# Side-chain edits in a minibinder against a DUF4304 protein

The target was a DUF4304 domain-containing protein from Bacteroidales: MALKIANKLSLHHHKQIAYKFLNHNNFLMVAGFCVEPNRFQSNTFSIRYFIQPLYIKFDYIDLSLGDVIGEWEYTEIDTSLDEICRVYNDKLSHLNSIIDVVNAVLNCQIRFYGSSVARTELFAYSYLVLNEYAQAIPFLTTLITLNDDDNKEWYSPIISSATHICKLIQHNNYAEVSDIMLLWQSYTRGKLGV

The starting design was an 89-residue minibinder: SDEIARIFYRRVKATLKRLRDSDEGKRFSEGQRRHLHLYLDDPEQEAEMQRVGRRATQEELDRIPSMNFDELRMLLLRMGFELPFRVID

Structure prediction before any mutation:
Amino acid sequence: MALKIANKLSLHHHKQIAYKFLNHNNFLMVAGFCVEPNRFQSNTFSIRYFIQPLYIKFDYIDLSLGDVIGEWEYTEIDTSLDEICRVYNDKLSHLNSIIDVVNAVLNCQIRFYGSSVARTELFAYSYLVLNEYAQAIPFLTTLITLNDDDNKEWYSPIISSATHICKLIQHNNYAEVSDIMLLWQSYTRGKLGV
Amino acid sequence: SDEIARIFYRRVKATLKRLRDSDEGKRFSEGQRRHLHLYLDDPEQEAEMQRVGRRATQEELDRIPSMNFDELRMLLLRMGFELPFRVID
Repeated sequence: MALKIANKLSLHHHKQIAYKFLNHNNFLMVAGFCVEPNRFQSNTFSIRYFIQPLYIKFDYIDLSLGDVIGEWEYTEIDTSLDEICRVYNDKLSHLNSIIDVVNAVLNCQIRFYGSSVARTELFAYSYLVLNEYAQAIPFLTTLITLNDDDNKEWYSPIISSATHICKLIQHNNYAEVSDIMLLWQSYTRGKLGV
Repeated sequence: SDEIARIFYRRVKATLKRLRDSDEGKRFSEGQRRHLHLYLDDPEQEAEMQRVGRRATQEELDRIPSMNFDELRMLLLRMGFELPFRVID
């Protein structure tokens, strides 16, 4: 199914995803579709559109930025492709760069339904990629000040990364900020196979 | 009802935490476990889960504590609630 989507829309294909790259100064997002077979209704599958910043360090496909398109039976493939084309033209085809995505989220044109922490990471690191350091600082500060005794273990790597980046910004070491985020991107690309 | 919604939320949250911390949850990457934990404690996701849970039947409520990830994910999907990631393996 993902290969059929990729061929229909002239997108890249990898496993369950069909995608294009969005680029800003060597920083990348993927934008596309994720196909999910229904293990309890073996004749059905679901499709989501999504956008994932690769410069945020992840070891999995993050679907938080996007939405479900629908669920179909495999006998309905042509109908699903028509809806996928409609969603592509409505949500994704006009996105050419990272700033387009940031603006689409700010204008509620693309849904984000992840955690509030994940939304904060999206804006913090996307503004850094865009060289908007002043705009990034409030979001980085929110990440640094995460405080919940029940969640210390889960917040620790998020706080540590944001703290390190903020220290580099305070010392005007913007080149090292970019170097670190490109390393995160290389990690994420390797894990996703994109 | 509000009582059904509250029970649904509590049982789904408890079951996802159990599955995350179980041998089945070892299928998740460290990043996926972190994302799931942060997602379950997010107030917007609590509100959405209660909204969909108002329609839960007693049979569904009774089954939740014994569900695996695939079963619970499918229940949530049919009710209109999506988890924000896939378990790839």

The site included target loops bearing R39, F40, D59 to S64 and Y113 to S115, strand residues E36 and R48, and helical residues such as S116, W154 and Y155. The binder met it mainly through helices 3, 4 and 6 and a C-terminal loop. All structures were predicted, and every outcome was inferred from them rather than measured. Each round edited the best design so far, called the parent sequence.

## Round 1: D42H

Binder D42, in the loop after helix 3, touched target S115 and hydrogen-bonded to S116, including its backbone. With histidine there, the design scored far below the parent sequence and could not be placed reliably on the target. A bulkier, mostly neutral ring probably could not reproduce the compact carboxylate's hydrogen bonds.

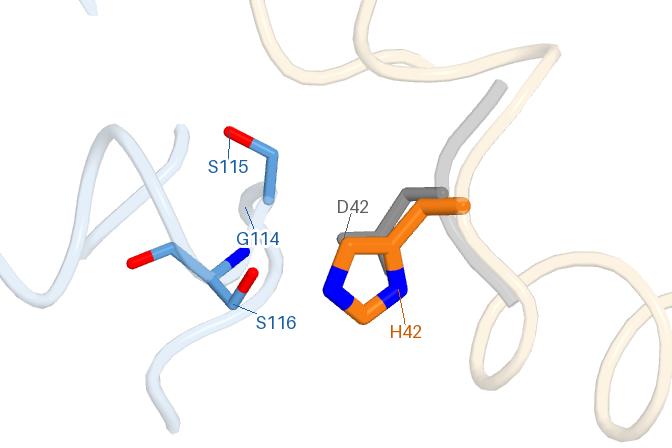
D42H near target G114, S115 and S116, with the old side chain gray, the new one orange and target residues blue. Throughout, dashed lines are the polar contacts of just the one model drawn; only those that persist from model to model count as bonds in the text.

## Round 2: E82D and I88Q

In the binder's C-terminal loop, E82 formed a salt bridge with target R48, and I88 rested against target I61. The double edit gave a better predicted binder and became the parent sequence. D82 kept the bridge and added contact with target Y113, while Q88 had no steady partner. The shorter acid may have fitted better, but neither edit was tested alone.

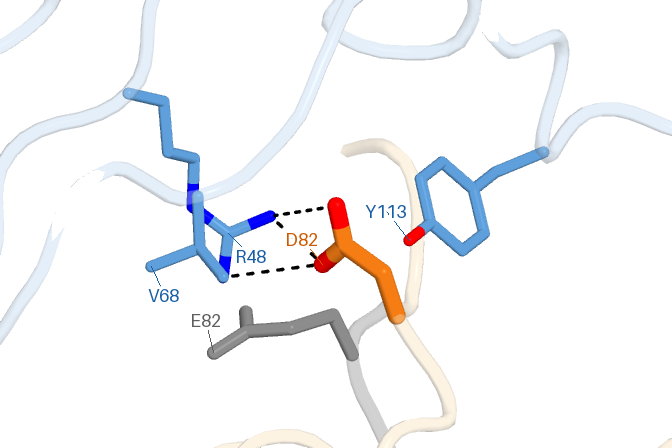
E82D with target R48, V68 and Y113.

## Round 3: Q32F and D42T

Binder Q32, in helix 3, lay against target Y60, while D42 held target S115 and S116. Replacing both left a design far inferior by the score, with no dependable binding arrangement. Loss of the aspartate would fit round 1, although the phenylalanine may also have contributed.

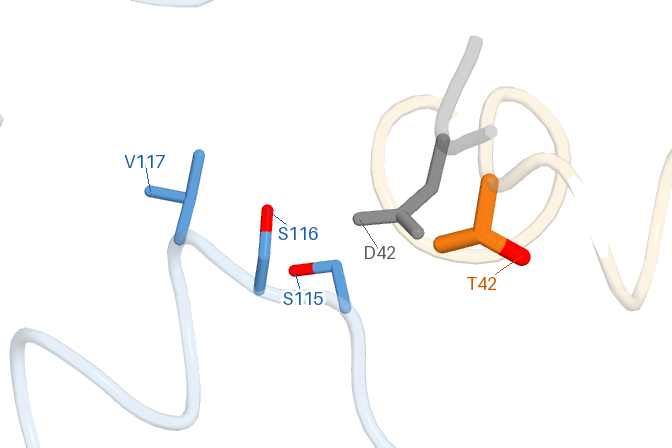
D42T beside target S115, S116 and V117.

## Round 4: L77V

Binder L77, in helix 6, touched target V68. Shortening it to valine left the score about level, and the parent sequence stayed. V77 had no consistent target contact, while binder M74 gained one with target F40. The leucine's contact seemed dispensable.

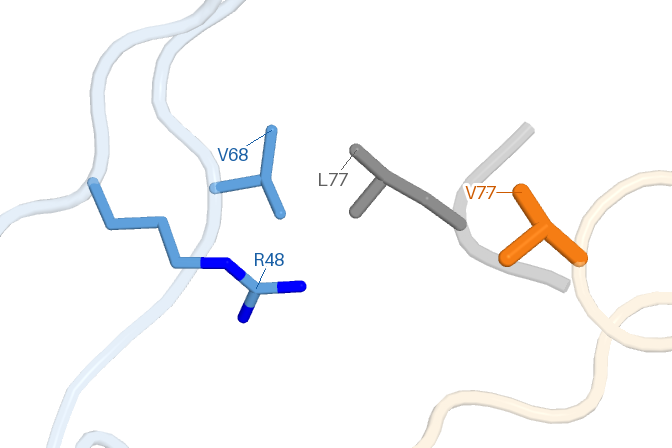
L77V with target R48 and V68.

## Round 5: I4L and M74N

Binder I4, in helix 1, had no regular target partner; M74, in helix 6, leaned on target N38. The pair of edits scored about the same as the parent sequence and was set aside. L4 still lacked a partner, whereas N74 hydrogen-bonded to target N38 and touched F40, with no evident net benefit.

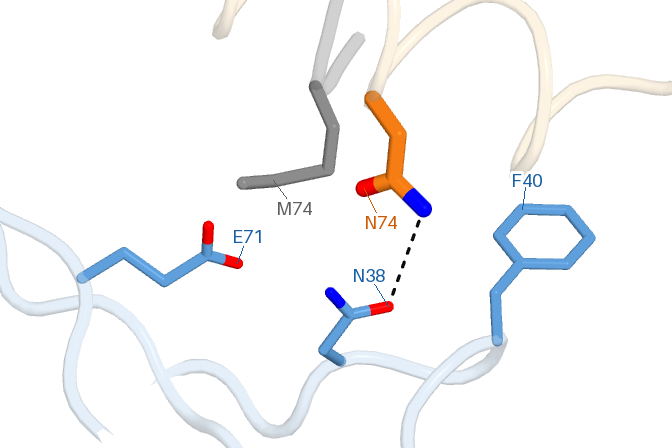
M74N with target N38, F40 and E71.

## Round 6: H35F

Binder H35, in helix 3, both packed against target Y60 and hydrogen-bonded to it. The phenylalanine variant was expected to be a much weaker binder, and its position on the target was uncertain. Phenylalanine is aromatic but lacks histidine's ring nitrogens, suggesting that the hydrogen bond or the smaller ring mattered.

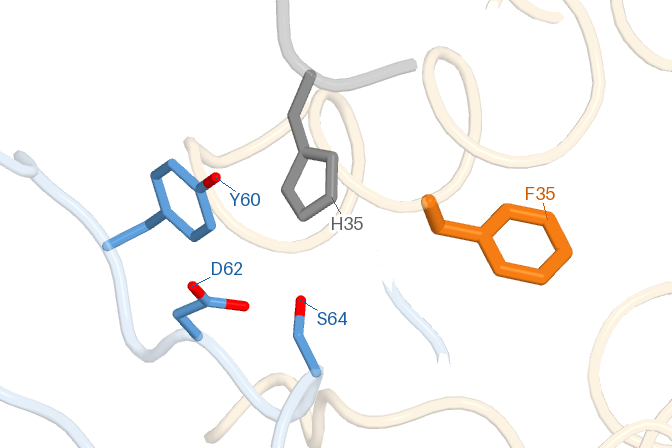
H35F laid onto the parent sequence's pose, with target Y60, D62 and S64.

## Round 7: P84G

Binder loop residue P84 touched target L63 and S64 and shared a backbone hydrogen bond with L63. The glycine variant scored far above the parent sequence and replaced it. G84 kept only the hydrogen bond. Elsewhere, binder Y39 and Q45 gained hydrogen bonds to the target Y113 backbone, and binder E48 formed a salt bridge with target R111. Removing proline's rigid ring may have let the loop and nearby helices settle more comfortably.

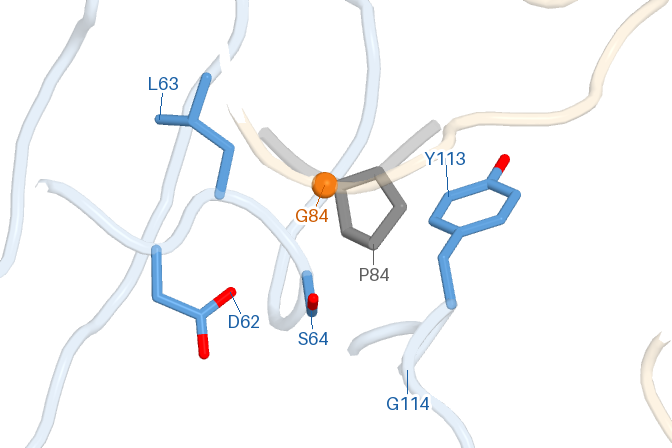
P84G among target D62, L63, S64, Y113 and G114.

## Round 8: Y39L

Binder Y39, in helix 3, hydrogen-bonded to the target Y113 backbone and lay over G114. Leucine was superior by the score and was carried forward. L39 lost the hydrogen bond but stayed against target G114, where binder Q45 now packed too. A smaller hydrophobic side chain perhaps fitted this stretch of backbone better.

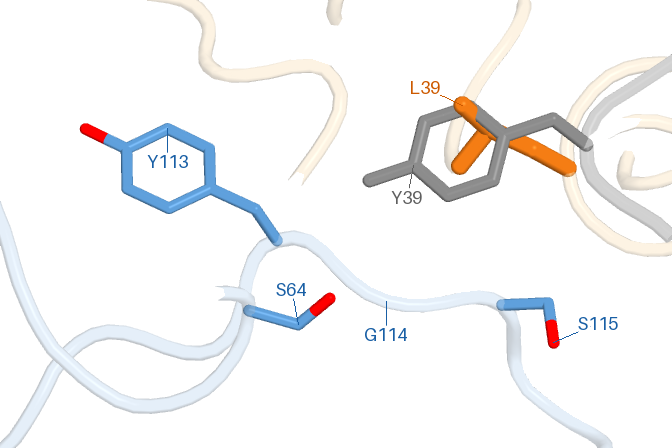
Y39L with target S64, Y113, G114 and S115.

## Round 9: L38E

Binder L38, in helix 3, sat among target V117, W154, Y155 and I158. Glutamate made a comparable predicted binder and was not kept. E38 still touched target V117 and Y155, hydrogen-bonded to S115 and approached the negatively charged E121. New polar contacts, including a salt bridge from binder R86 to target E36, may have offset the lost packing and the repulsion.

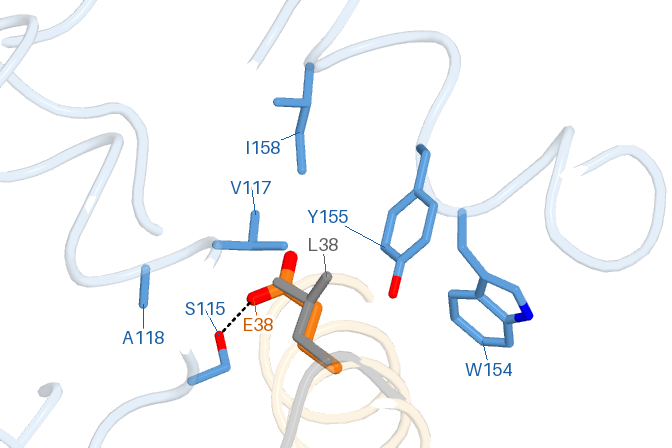
L38E among target S115, V117, A118, W154, Y155 and I158.

## Round 10: D70Q

Binder D70, in helix 6, touched target R39 and F40 and formed a salt bridge with the arginine. The score hardly moved with glutamine, so aspartate remained. Q70 kept that packing, reached target N38 and hydrogen-bonded to the backbone of P37 and R39, apparently an even trade for the charge pair.

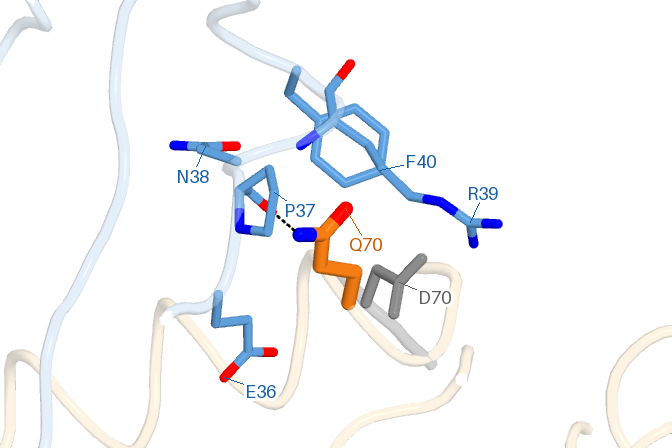
D70Q alongside target E36, P37, N38, R39 and F40.

## Round 11: F81Y

Binder loop residue F81 only grazed target Y113. Tyrosine scored roughly level with the parent sequence and was not adopted. Its contact was equally marginal, so the added hydroxyl probably found little to engage.

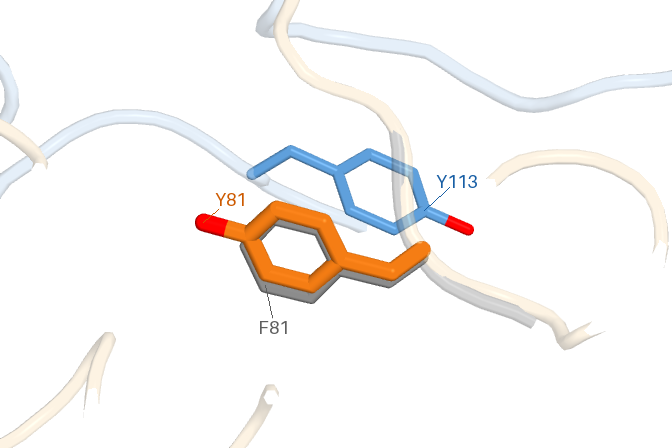
F81Y near target Y113.

## Round 12: F85L

Binder F85, in the same loop, rested on target Y60. Leucine gave a poorer predicted binder and was dropped. L85 still touched Y60, and its backbone gained a hydrogen bond to target R48. A flat aromatic ring likely matched the tyrosine better than a branched side chain did.

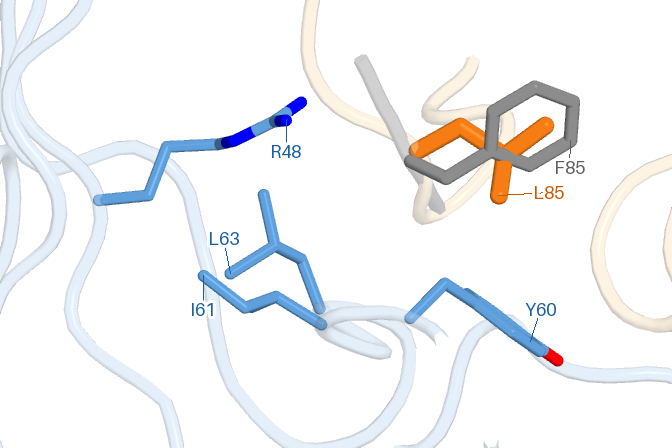
F85L with target R48, Y60, I61 and L63.

## Round 13: R34L

Binder R34, in helix 3, contacted target I158. By the score, leucine was neither superior nor inferior, and arginine stayed. L34 touched both target W154 and I158, while binder D70 lost contact with target F40. The positive charge appeared unnecessary beside these hydrophobic residues.

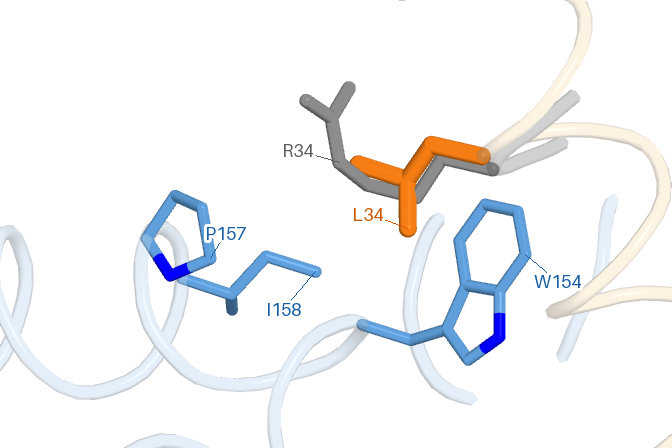
R34L beside target W154, P157 and I158.

## Round 14: Q32V

Binder Q32, lying against target Y60, was now edited alone. The valine variant scored below the parent sequence and was discarded. V32 still touched Y60, and binder L77 gained contact with target R48, so the contacts did not explain the decline. Valine's low helix propensity was one possible cause.

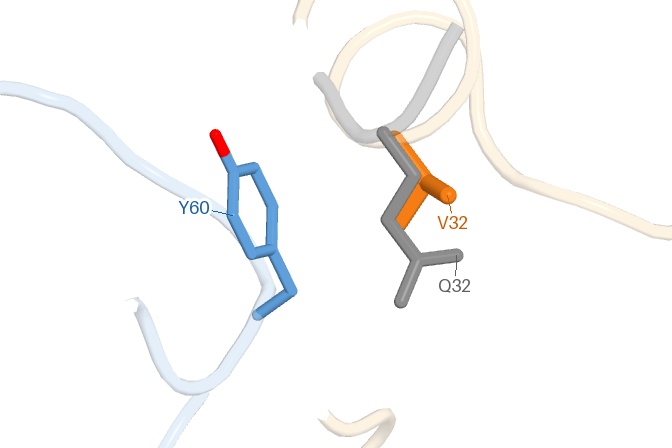
Q32V next to target Y60.

## Round 15: G84I

Binder G84 held target L63 through a backbone hydrogen bond. With isoleucine, the design was expected to be a far weaker binder, and glycine was retained. I84 pressed against target S64 and Y113, but the hydrogen bond disappeared, as did binder D82's contact with Y113. Together with round 7, this suggested that bulk or restricted backbone angles here hindered the loop's fit.

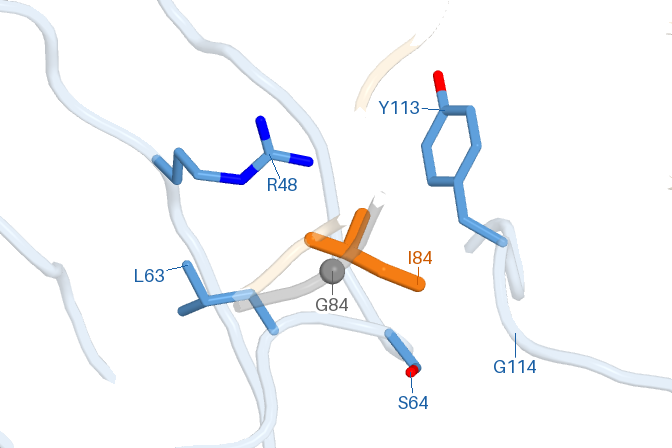
G84I among target R48, L63, S64, Y113 and G114.

## Round 16: Q45R

Binder Q45, in helix 4, touched target G114 and hydrogen-bonded to its backbone. Arginine scored much the same and was not carried forward. R45 lost the bond and lay along target G114 and S115, near the positive R119. Broader packing may have balanced those costs.

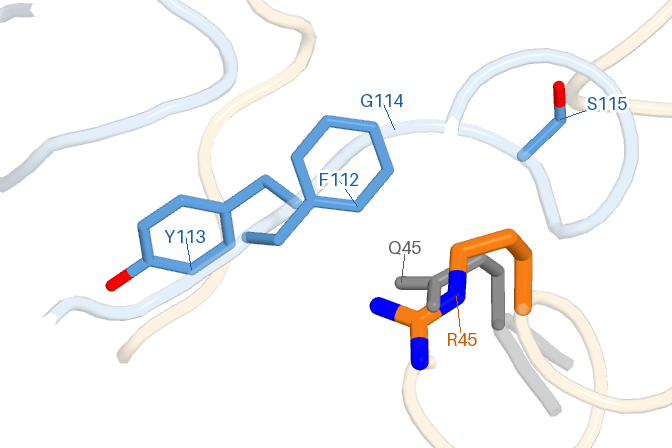
Q45R with target F112, Y113, G114 and S115.

## Round 17: Q88E

Binder Q88, near the C-terminus, just brushed target R39. Predicted binding was essentially unchanged with glutamate, so the parent sequence stood. E88 made only glancing contact with target Q16 and I61, consistent with a peripheral position.

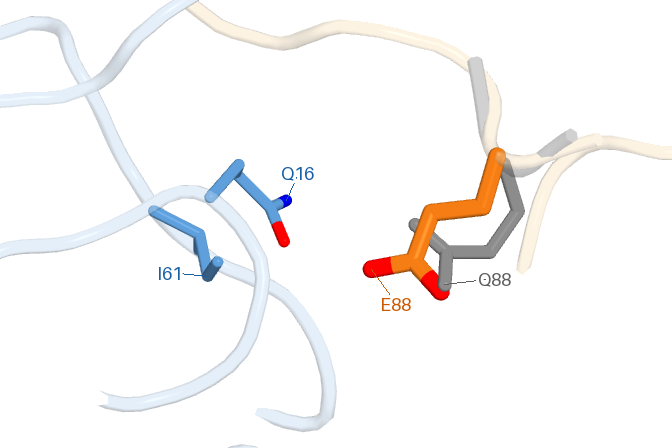
Q88E near target Q16 and I61.

## The final design and what the target wants

The best design came from round 8, carried Y39L, E82D, P84G and I88Q, and scored far above the start: SDEIARIFYRRVKATLKRLRDSDEGKRFSEGQRRHLHLLLDDPEQEAEMQRVGRRATQEELDRIPSMNFDELRMLLLRMGFDLGFRVQD

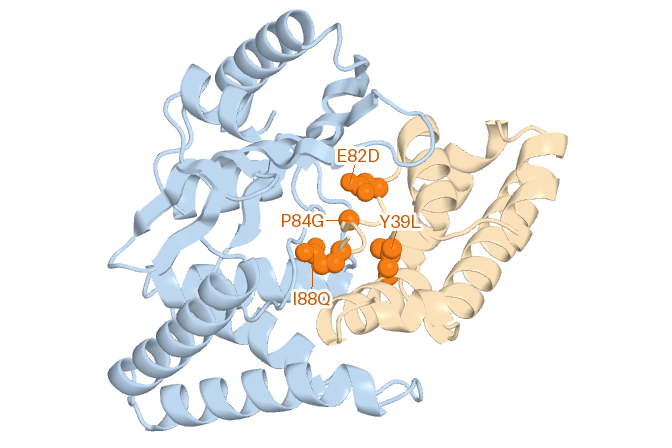
The final complex, with the target pale blue, the binder pale orange and side chains that differ from the start as orange spheres.

The predictions favored aspartate at binder position 42 to hydrogen-bond with target S116, and glycine at 84 to pair with the target L63 backbone. Around target Y60, they favored a hydrogen-bonding histidine at binder position 35, an aromatic ring at 85 and glutamine over valine at 32. Leucine was preferred to tyrosine at binder position 39, against target G114. Either acid at 82 paired with target R48, and aspartate was favored only in combination with I88Q.

Binder positions 34, 38, 45, 70, 77, 81 and 88 tolerated the single edits tried, and extra contacts alone did not ensure a better score. The edits to avoid most, by these predictions, were those that removed the polar groups of binder D42 or H35 or put a bulky or rigid residue at 84.